Engineer: The target is a DUF1259 domain-containing protein from Bacillales. The site spans several strands and nearby loops, mixing hydrophobic and charged side chains.

Target sequence: MGKVKAKAKASPQFRRLCNRFSAILGGTEHEITRGPVCFVSRNRKFNASILGRKTTSPLVRYQLFSFESLNSSGRALCLGETALFQNQVNRLLSNLRKNGIKVTAVHNHWLFDNPRLMYIHWESIDNPIAFARKVKRSIAFLG

Starting nanobody: QVQLQESGGGLVQPGGSLRLSCAASGTDYAFIFAGWYRQAPGKERELVASIILKKTIKYAESVEGRFTISRDNVKNTLYLQMNSLKPEDTAMYYCRDERSGSWGQGTQVTVSS

Here is the predicted structure of the unmutated complex.
Amino acid sequence: MGKVKAKAKASPQFRRLCNRFSAILGGTEHEITRGPVCFVSRNRKFNASILGRKTTSPLVRYQLFSFESLNSSGRALCLGETALFQNQVNRLLSNLRKNGIKVTAVHNHWLFDNPRLMYIHWESIDNPIAFARKVKRSIAFLG
Amino acid sequence: QVQLQESGGGLVQPGGSLRLSCAASGTDYAFIFAGWYRQAPGKERELVASIILKKTIKYAESVEGRFTISRDNVKNTLYLQMNSLKPEDTAMYYCRDERSGSWGQGTQVTVSS
């Protein structure tokens, strides 16, 4: 139960877990930051415009996942978020909830986008591999 | 609260180079999603470069091939290497931690003979 200091180096076990976490989620890249925190990014590919201009910006077309505060029982604080289309929101929300994952925020980032882009966020305390599998199943329909 | 401090600006001749740094405090994992912006007198602030983690990078067309964004996740520091500087690169340069929304105070880059 003792707190892990925020500046502790990631153990070999944590690194292996982060590699597996990223592989399950289909991460474009991953890294471990101080904490340690495992961060995974995945690039989405979809067409969108903002203020009438086509965008390929990573500010727009992303998915992010992380876990941190891994304890001795193998449970961690696991987080995620994704860009998606407005008509995909309720299906993703339902998929996440069926897996016991708490949905936290659903909002837009852009005022004048076409199509309408939404961003949904979720959180869980879970084994990171189990969480990654739940999220993979939940987001699979997005492409 | 995340606090950001830029450094490395200055006066340089055309064709010269500068390396900007942005140090973060108040968090152990700044710049997971980050960017450099610039604002020239009388102009709107514009994105120069953005980065997610280490490899997901985007540049403004005007600087691509000349500027390189990077970060050090151990030092919580964001960098902008600026090569082949031109007078039109003259501006106040700001770092931003996109996740927290925090801005630095800015560092002046002036390119003139």

Analyst: None of these nanobodies has been made or assayed, so all structures and outcomes are predictions. Numbering is sequential along each chain, not by an antibody scheme.

Engineer: What does Asp28Glu do in the binder's CDR1?

Analyst: It ranks worse, so the start remains the current lead. The mutation lengthens the side chain and keeps its charge, but neither design has a reliable pose, so contacts cannot explain the difference.

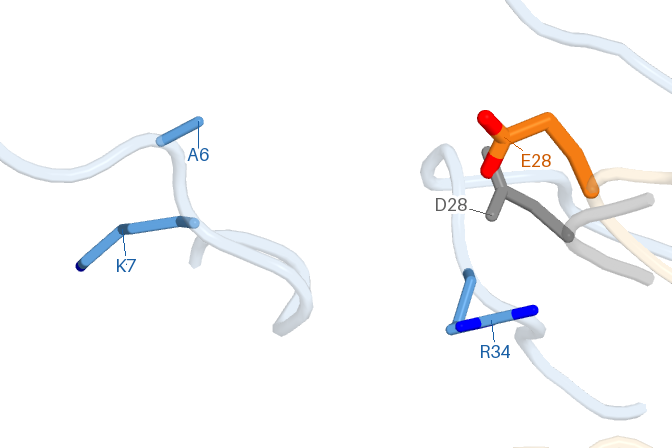
Asp28Glu near target Lys7 and Arg34, with the old side chain gray, the new one orange and target residues blue. Throughout, dashed lines are the polar contacts of just the one model drawn; the text counts only contacts that most of the models share.

Engineer: How about Phe33Ile in CDR1 with Lys58Tyr in CDR2?

Analyst: Predicted affinity increases, and both mutations enter the current lead. A credible pose emerges, with binder Ile33 against target Tyr62 and Leu64, and binder Tyr58 against target Pro58. A compact aliphatic group may suit that hydrophobic patch better than a ring, though either mutation could be responsible.

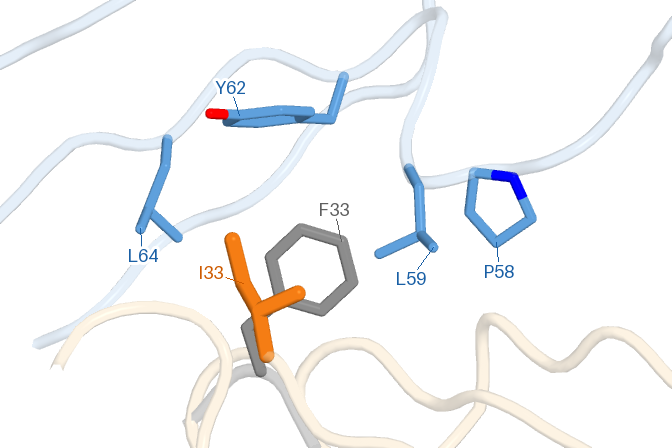
Phe33Ile beside target Pro58, Leu59, Tyr62 and Leu64.

Engineer: And Tyr29Thr in CDR1 with Leu53Gly in CDR2?

Analyst: The pair ranks far worse than the current lead. Binder Tyr29 normally covers target Thr33, Val37 and Phe39, while binder Leu53 lies across the target strands at Glu29 to Glu31 and Phe39 to Ser41. Shrinking both probably removes much of that packing, and no dependable pose remains.

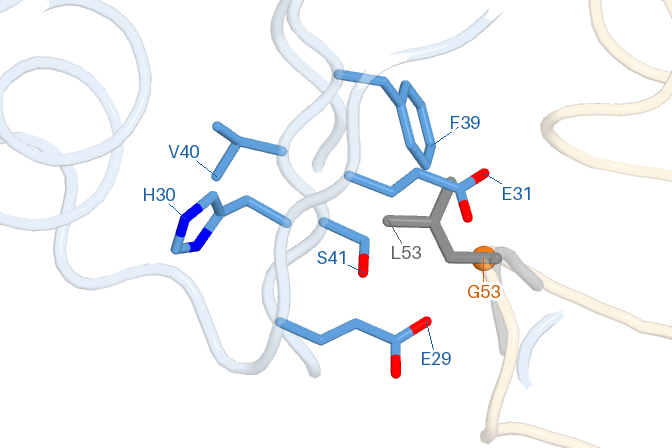
Leu53Gly with target Glu29, Glu31, Phe39 and Ser41.

Engineer: What happens with Ile52Leu in CDR2?

Analyst: It is favored by the calculation and joins the current lead. Binder residue 52 stays against target Pro58 and trades target Tyr62 for Ser41. Binder Ser50 gains a hydrogen bond to target Ser57, although binder Thr56 loses its bond to target Glu29 and binder Tyr58 leaves Pro58. Moving the side chain's branch point may let the loop settle more comfortably.

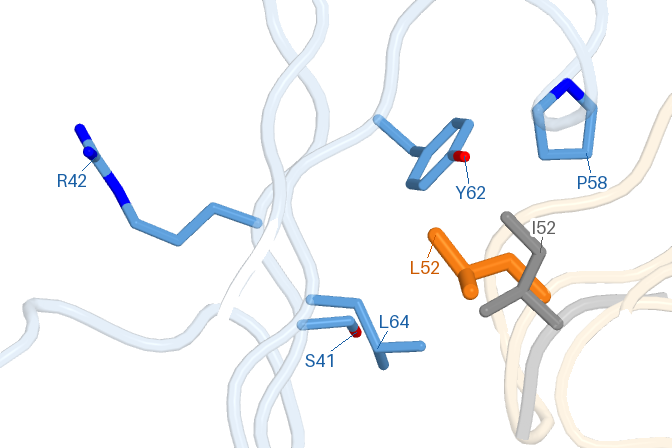
Ile52Leu among target Ser41, Pro58 and Tyr62.

Engineer: What about Leu53Arg next door?

Analyst: Predicted affinity decreases sharply, so leucine stays. It touches target Glu29, His30, Glu31, Phe39 and Ser41, whereas the arginine variant cannot be placed reliably. The nearby glutamates might seem to invite a positive charge, but the position probably depends more on snug nonpolar packing.

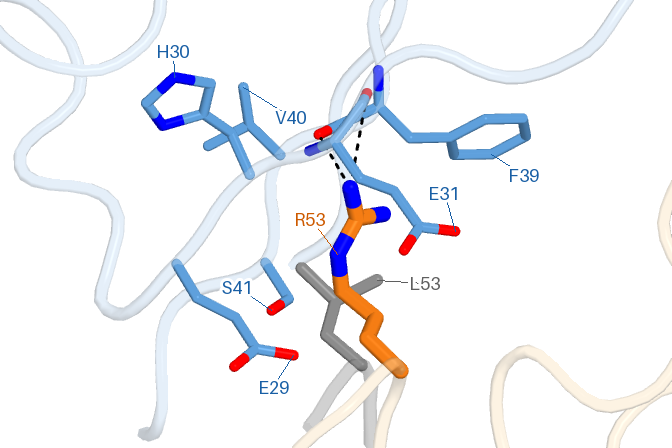
Leu53Arg near target Glu29, Glu31 and Phe39.

Engineer: This round combines Ser50Met, Leu53Phe and Lys55Tyr in CDR2. How does it fare?

Analyst: It is strongly disfavored by the calculation and has no convincing pose. Methionine cannot reproduce the serine hydroxyl's bond to target Ser57, and phenylalanine may crowd the leucine's space. Binder Lys55 rests against target Glu29 and makes a backbone hydrogen bond with it, which tyrosine could in principle keep. The individual effects cannot be separated.

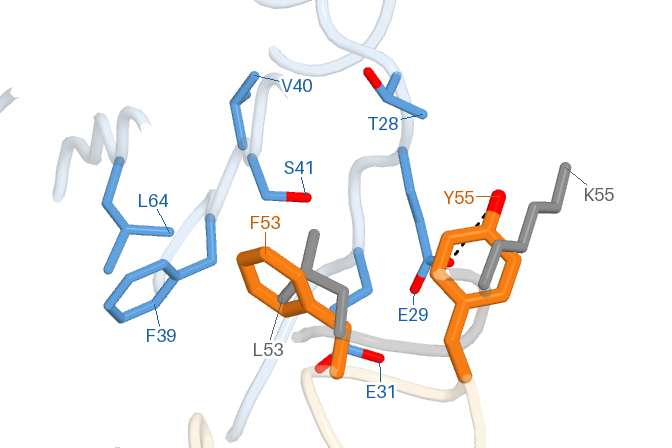
Leu53Phe and Lys55Tyr with target Glu29, Glu31 and Phe39.

Engineer: And Leu52Phe alone?

Analyst: It ranks far worse than the current lead. The binder's leucine fits against target Ser41 and Pro58, and with phenylalanine the pose becomes uncertain. Both are hydrophobic, so the ring's bulk and rigidity are the likely problem.

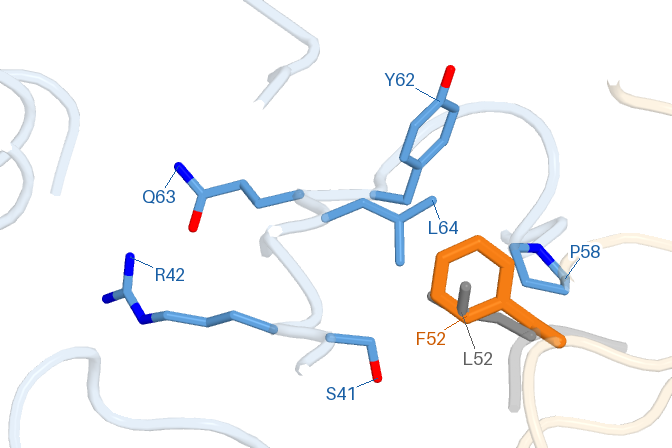
Leu52Phe beside target Ser41, Pro58 and Tyr62.

Engineer: What if Leu52Phe comes with Ala34Ser in CDR1?

Analyst: That is also predicted to be strongly deleterious, again without a trustworthy pose. Binder Ala34 only grazes target Leu59, and adding a hydroxyl brings no rescue. The phenylalanine could account for the loss by itself.

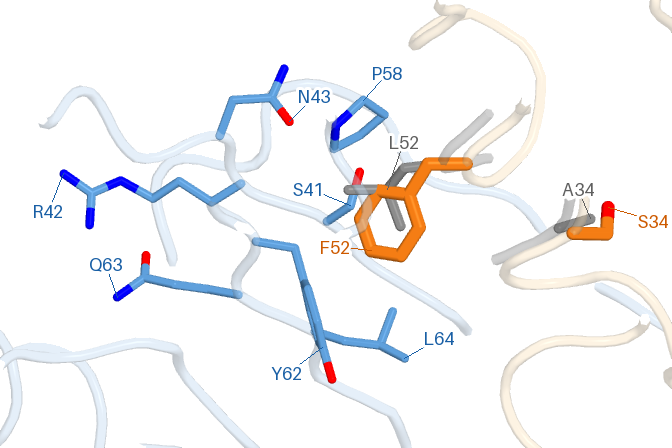
Leu52Phe and Ala34Ser with target Ser41, Pro58 and Tyr62.

Engineer: How do Asp28Arg and Ile33Tyr do together?

Analyst: They are predicted to destabilize the complex greatly. Binder residue 28 gives up its salt bridge to target Lys7 and its contact with Arg34, pairing with target Glu68 instead. Binder Tyr33 still touches target Tyr62 and hydrogen bonds to the backbone of target Leu59, but loses Leu64. The new polar contacts apparently do not repay those losses.

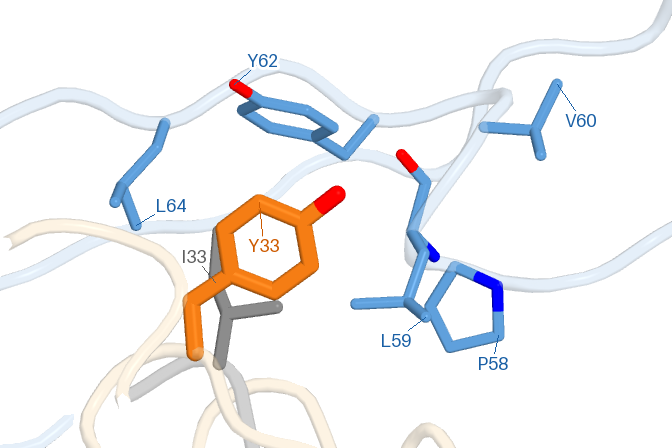
Ile33Tyr near target Leu59, Tyr62 and Leu64.

Engineer: What about Tyr29Trp, Thr56Asp and Arg99Lys, one in each CDR?

Analyst: This combination ranks better and becomes the current lead. Binder Trp29 keeps target Thr33 and Phe39 but not Val37. Binder Asp56 stays against target Pro58 and adds a hydrogen bond to target Asn43. Binder Lys99, like the arginine, touches target Leu64 and forms a salt bridge with target Glu81. A carboxylate suits the asparagine's amide, making that bond a plausible contributor, but no mutation is isolated here.

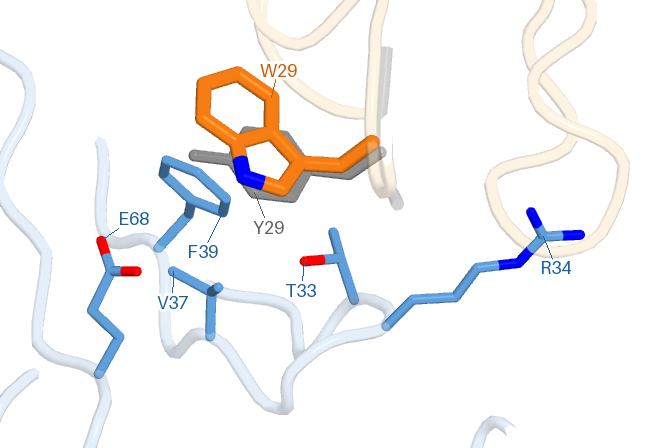
Tyr29Trp with target Thr33, Val37 and Phe39.

Engineer: What does Leu52Ala do?

Analyst: Predicted affinity decreases steeply, and the pose is no longer well defined. A methyl group probably cannot fill the space leucine occupies against target Ser41 and Pro58. Together with isoleucine and phenylalanine, this suggests that both size and shape matter here.

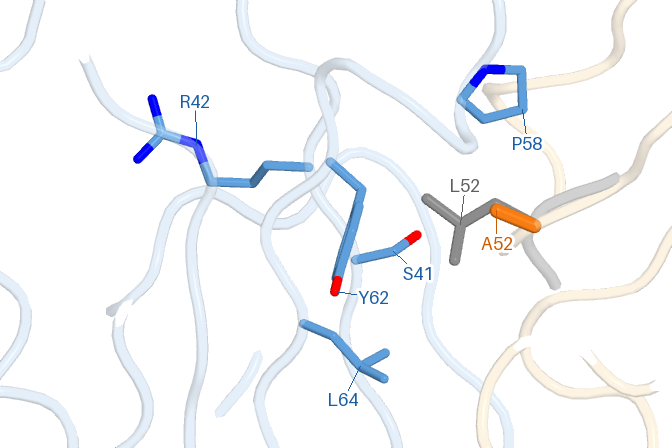
Leu52Ala laid onto the earlier design's pose, near target Ser41 and Pro58.

Engineer: And Asp28Asn with Ile33Arg?

Analyst: The calculation strongly disfavors them. Neutral binder Asn28 loses the salt bridge to target Lys7 and only brushes Arg34. Binder Arg33 gains a hydrogen bond to target Tyr62 and a salt bridge to target Glu81 but leaves Leu64, while binder Trp29 lifts off target Thr33 and Phe39. The new bonds seem to come at the cost of CDR1's wider fit.

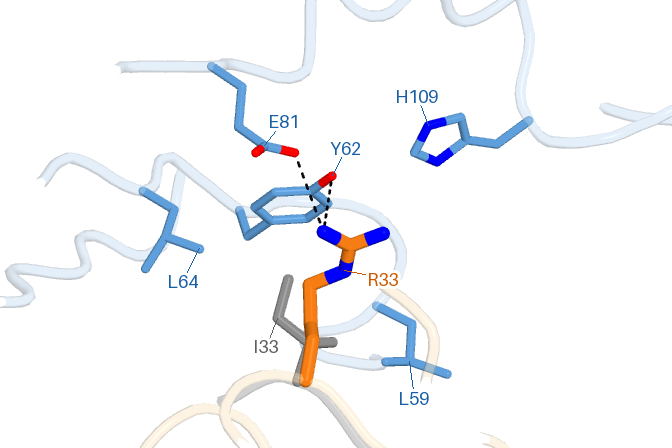
Ile33Arg among target Tyr62, Leu64 and Glu81.

Engineer: How does a round with Leu53Arg, Tyr58Phe and Lys99Asn turn out?

Analyst: It ranks far worse, with no reliable placement. Binder Tyr58, now against target Ser57, loses its hydroxyl, and binder Asn99 lacks the charge to pair with target Glu81. Leu53Arg is already strongly disfavored alone, so this says little about the other two.

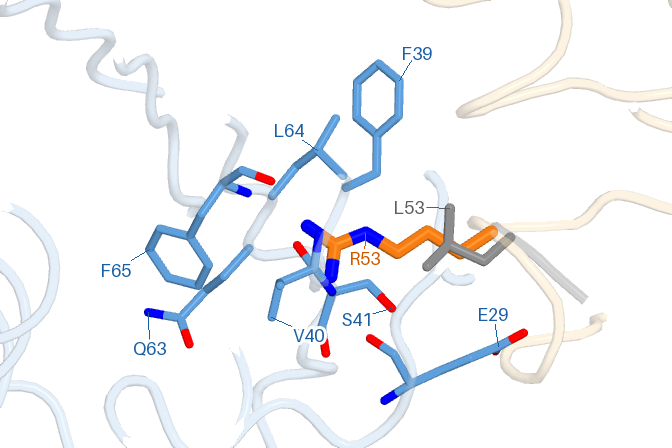
Leu53Arg laid onto the earlier design's pose, near target Glu29, Phe39 and Ser41.

Engineer: What about Trp29Phe?

Analyst: It is predicted to be deleterious, so tryptophan stays. Binder Phe29 keeps target Thr33 and Phe39 and adds Val37, while binder Ile33 shifts from target Leu64 to Leu59. That shift or the smaller ring surface may be the cost, though the contacts do not settle it.

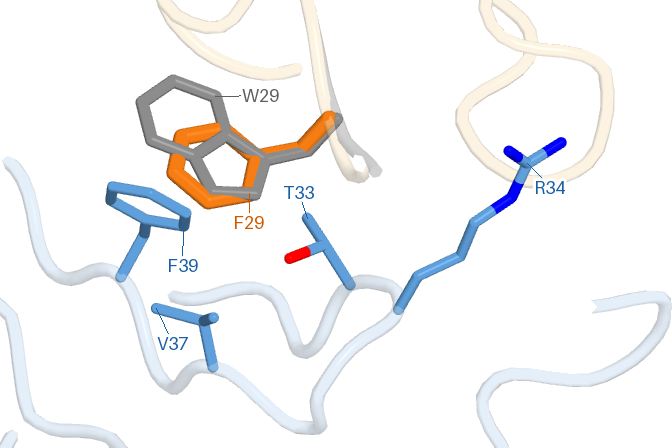
Trp29Phe beside target Thr33, Val37 and Phe39.

Engineer: And Ala34Leu?

Analyst: The predicted complex is heavily destabilized, leaving no clear pose. Binder Ala34 hardly reaches target Leu59, so lost contact explains little. A larger side chain may disturb the nanobody's own packing beneath its loops.

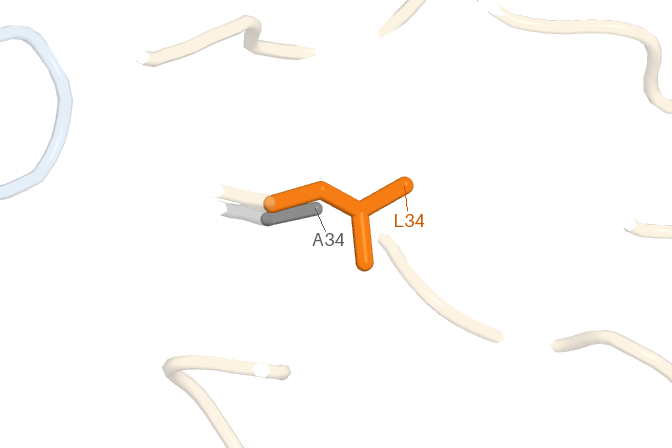
Ala34Leu, with no target residue close enough to be drawn.

Engineer: What happens with Ser50Tyr, Leu53Met and Asp56Met?

Analyst: They rank far worse than the current lead. Binder Tyr50 touches target Pro58 and Leu59 but loses the hydrogen bond to Ser57, and binder Met56 loses the one to target Asn43. Binder Met53 extends its packing to target Phe39 and Val40, while binder Asn73 trades its bond to target Glu31 for the backbone of target Ile32. Added hydrophobic bulk appears a poor substitute for well-placed polar groups.

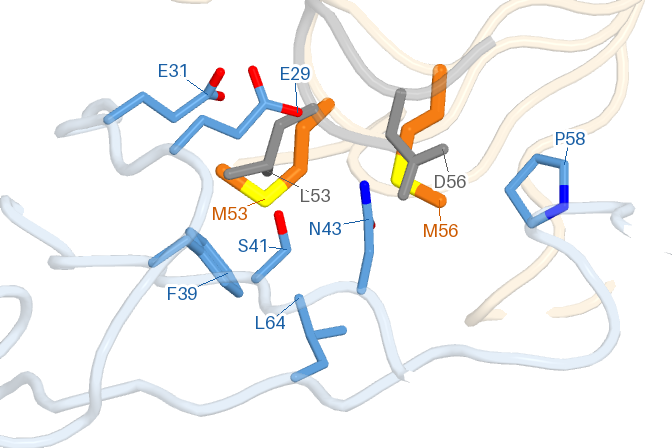
Leu53Met and Asp56Met with target Phe39, Asn43 and Pro58.

Engineer: Which design is best overall?

Analyst: The one carrying Tyr29Trp, Phe33Ile, Ile52Leu, Thr56Asp, Lys58Tyr and Arg99Lys. It ranks far better than the start, and its interface is predicted with moderate confidence.

Final sequence: QVQLQESGGGLVQPGGSLRLSCAASGTDWAFIIAGWYRQAPGKERELVASILLKKDIYYAESVEGRFTISRDNVKNTLYLQMNSLKPEDTAMYYCRDEKSGSWGQGTQVTVSS

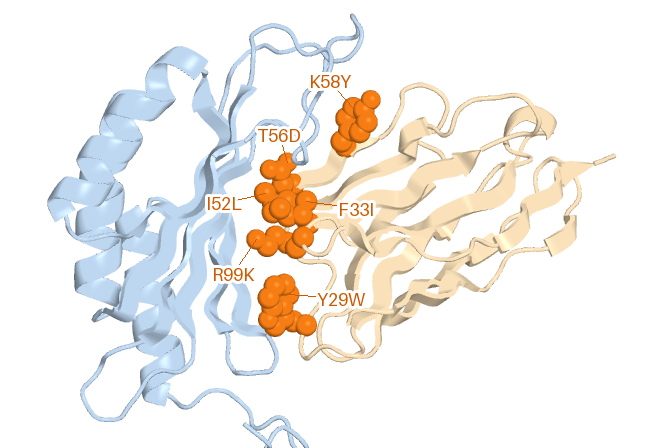
The final complex, with the target pale blue, the binder pale orange and side chains that differ from the start as orange spheres.

Engineer: So what does this target want from a binder?

Analyst: The predictions favor medium aliphatic side chains at the center: binder Leu52 against target Ser41 and Pro58, binder Leu53 across the strands, and binder Ile33 on target Tyr62 and Leu64. Beside them, a large aromatic at binder position 29 covers target Thr33 and Phe39.

Around that core, the favored design pairs binder Asp28 with target Lys7, binder Lys99 with target Glu81, and framework Arg71 with target Glu31. Short polar binder residues Ser50 and Asp56 hydrogen bond to target Ser57 and Asn43, respectively. These pairings are less certain, resting mostly on the modelled pose and combined mutations.

The predictions argue against alanine or phenylalanine at binder position 52, arginine at 53 and bulk at 34, and more tentatively against rings or arginine at 33. New polar contacts are not favored in the variants where the existing packing gives way.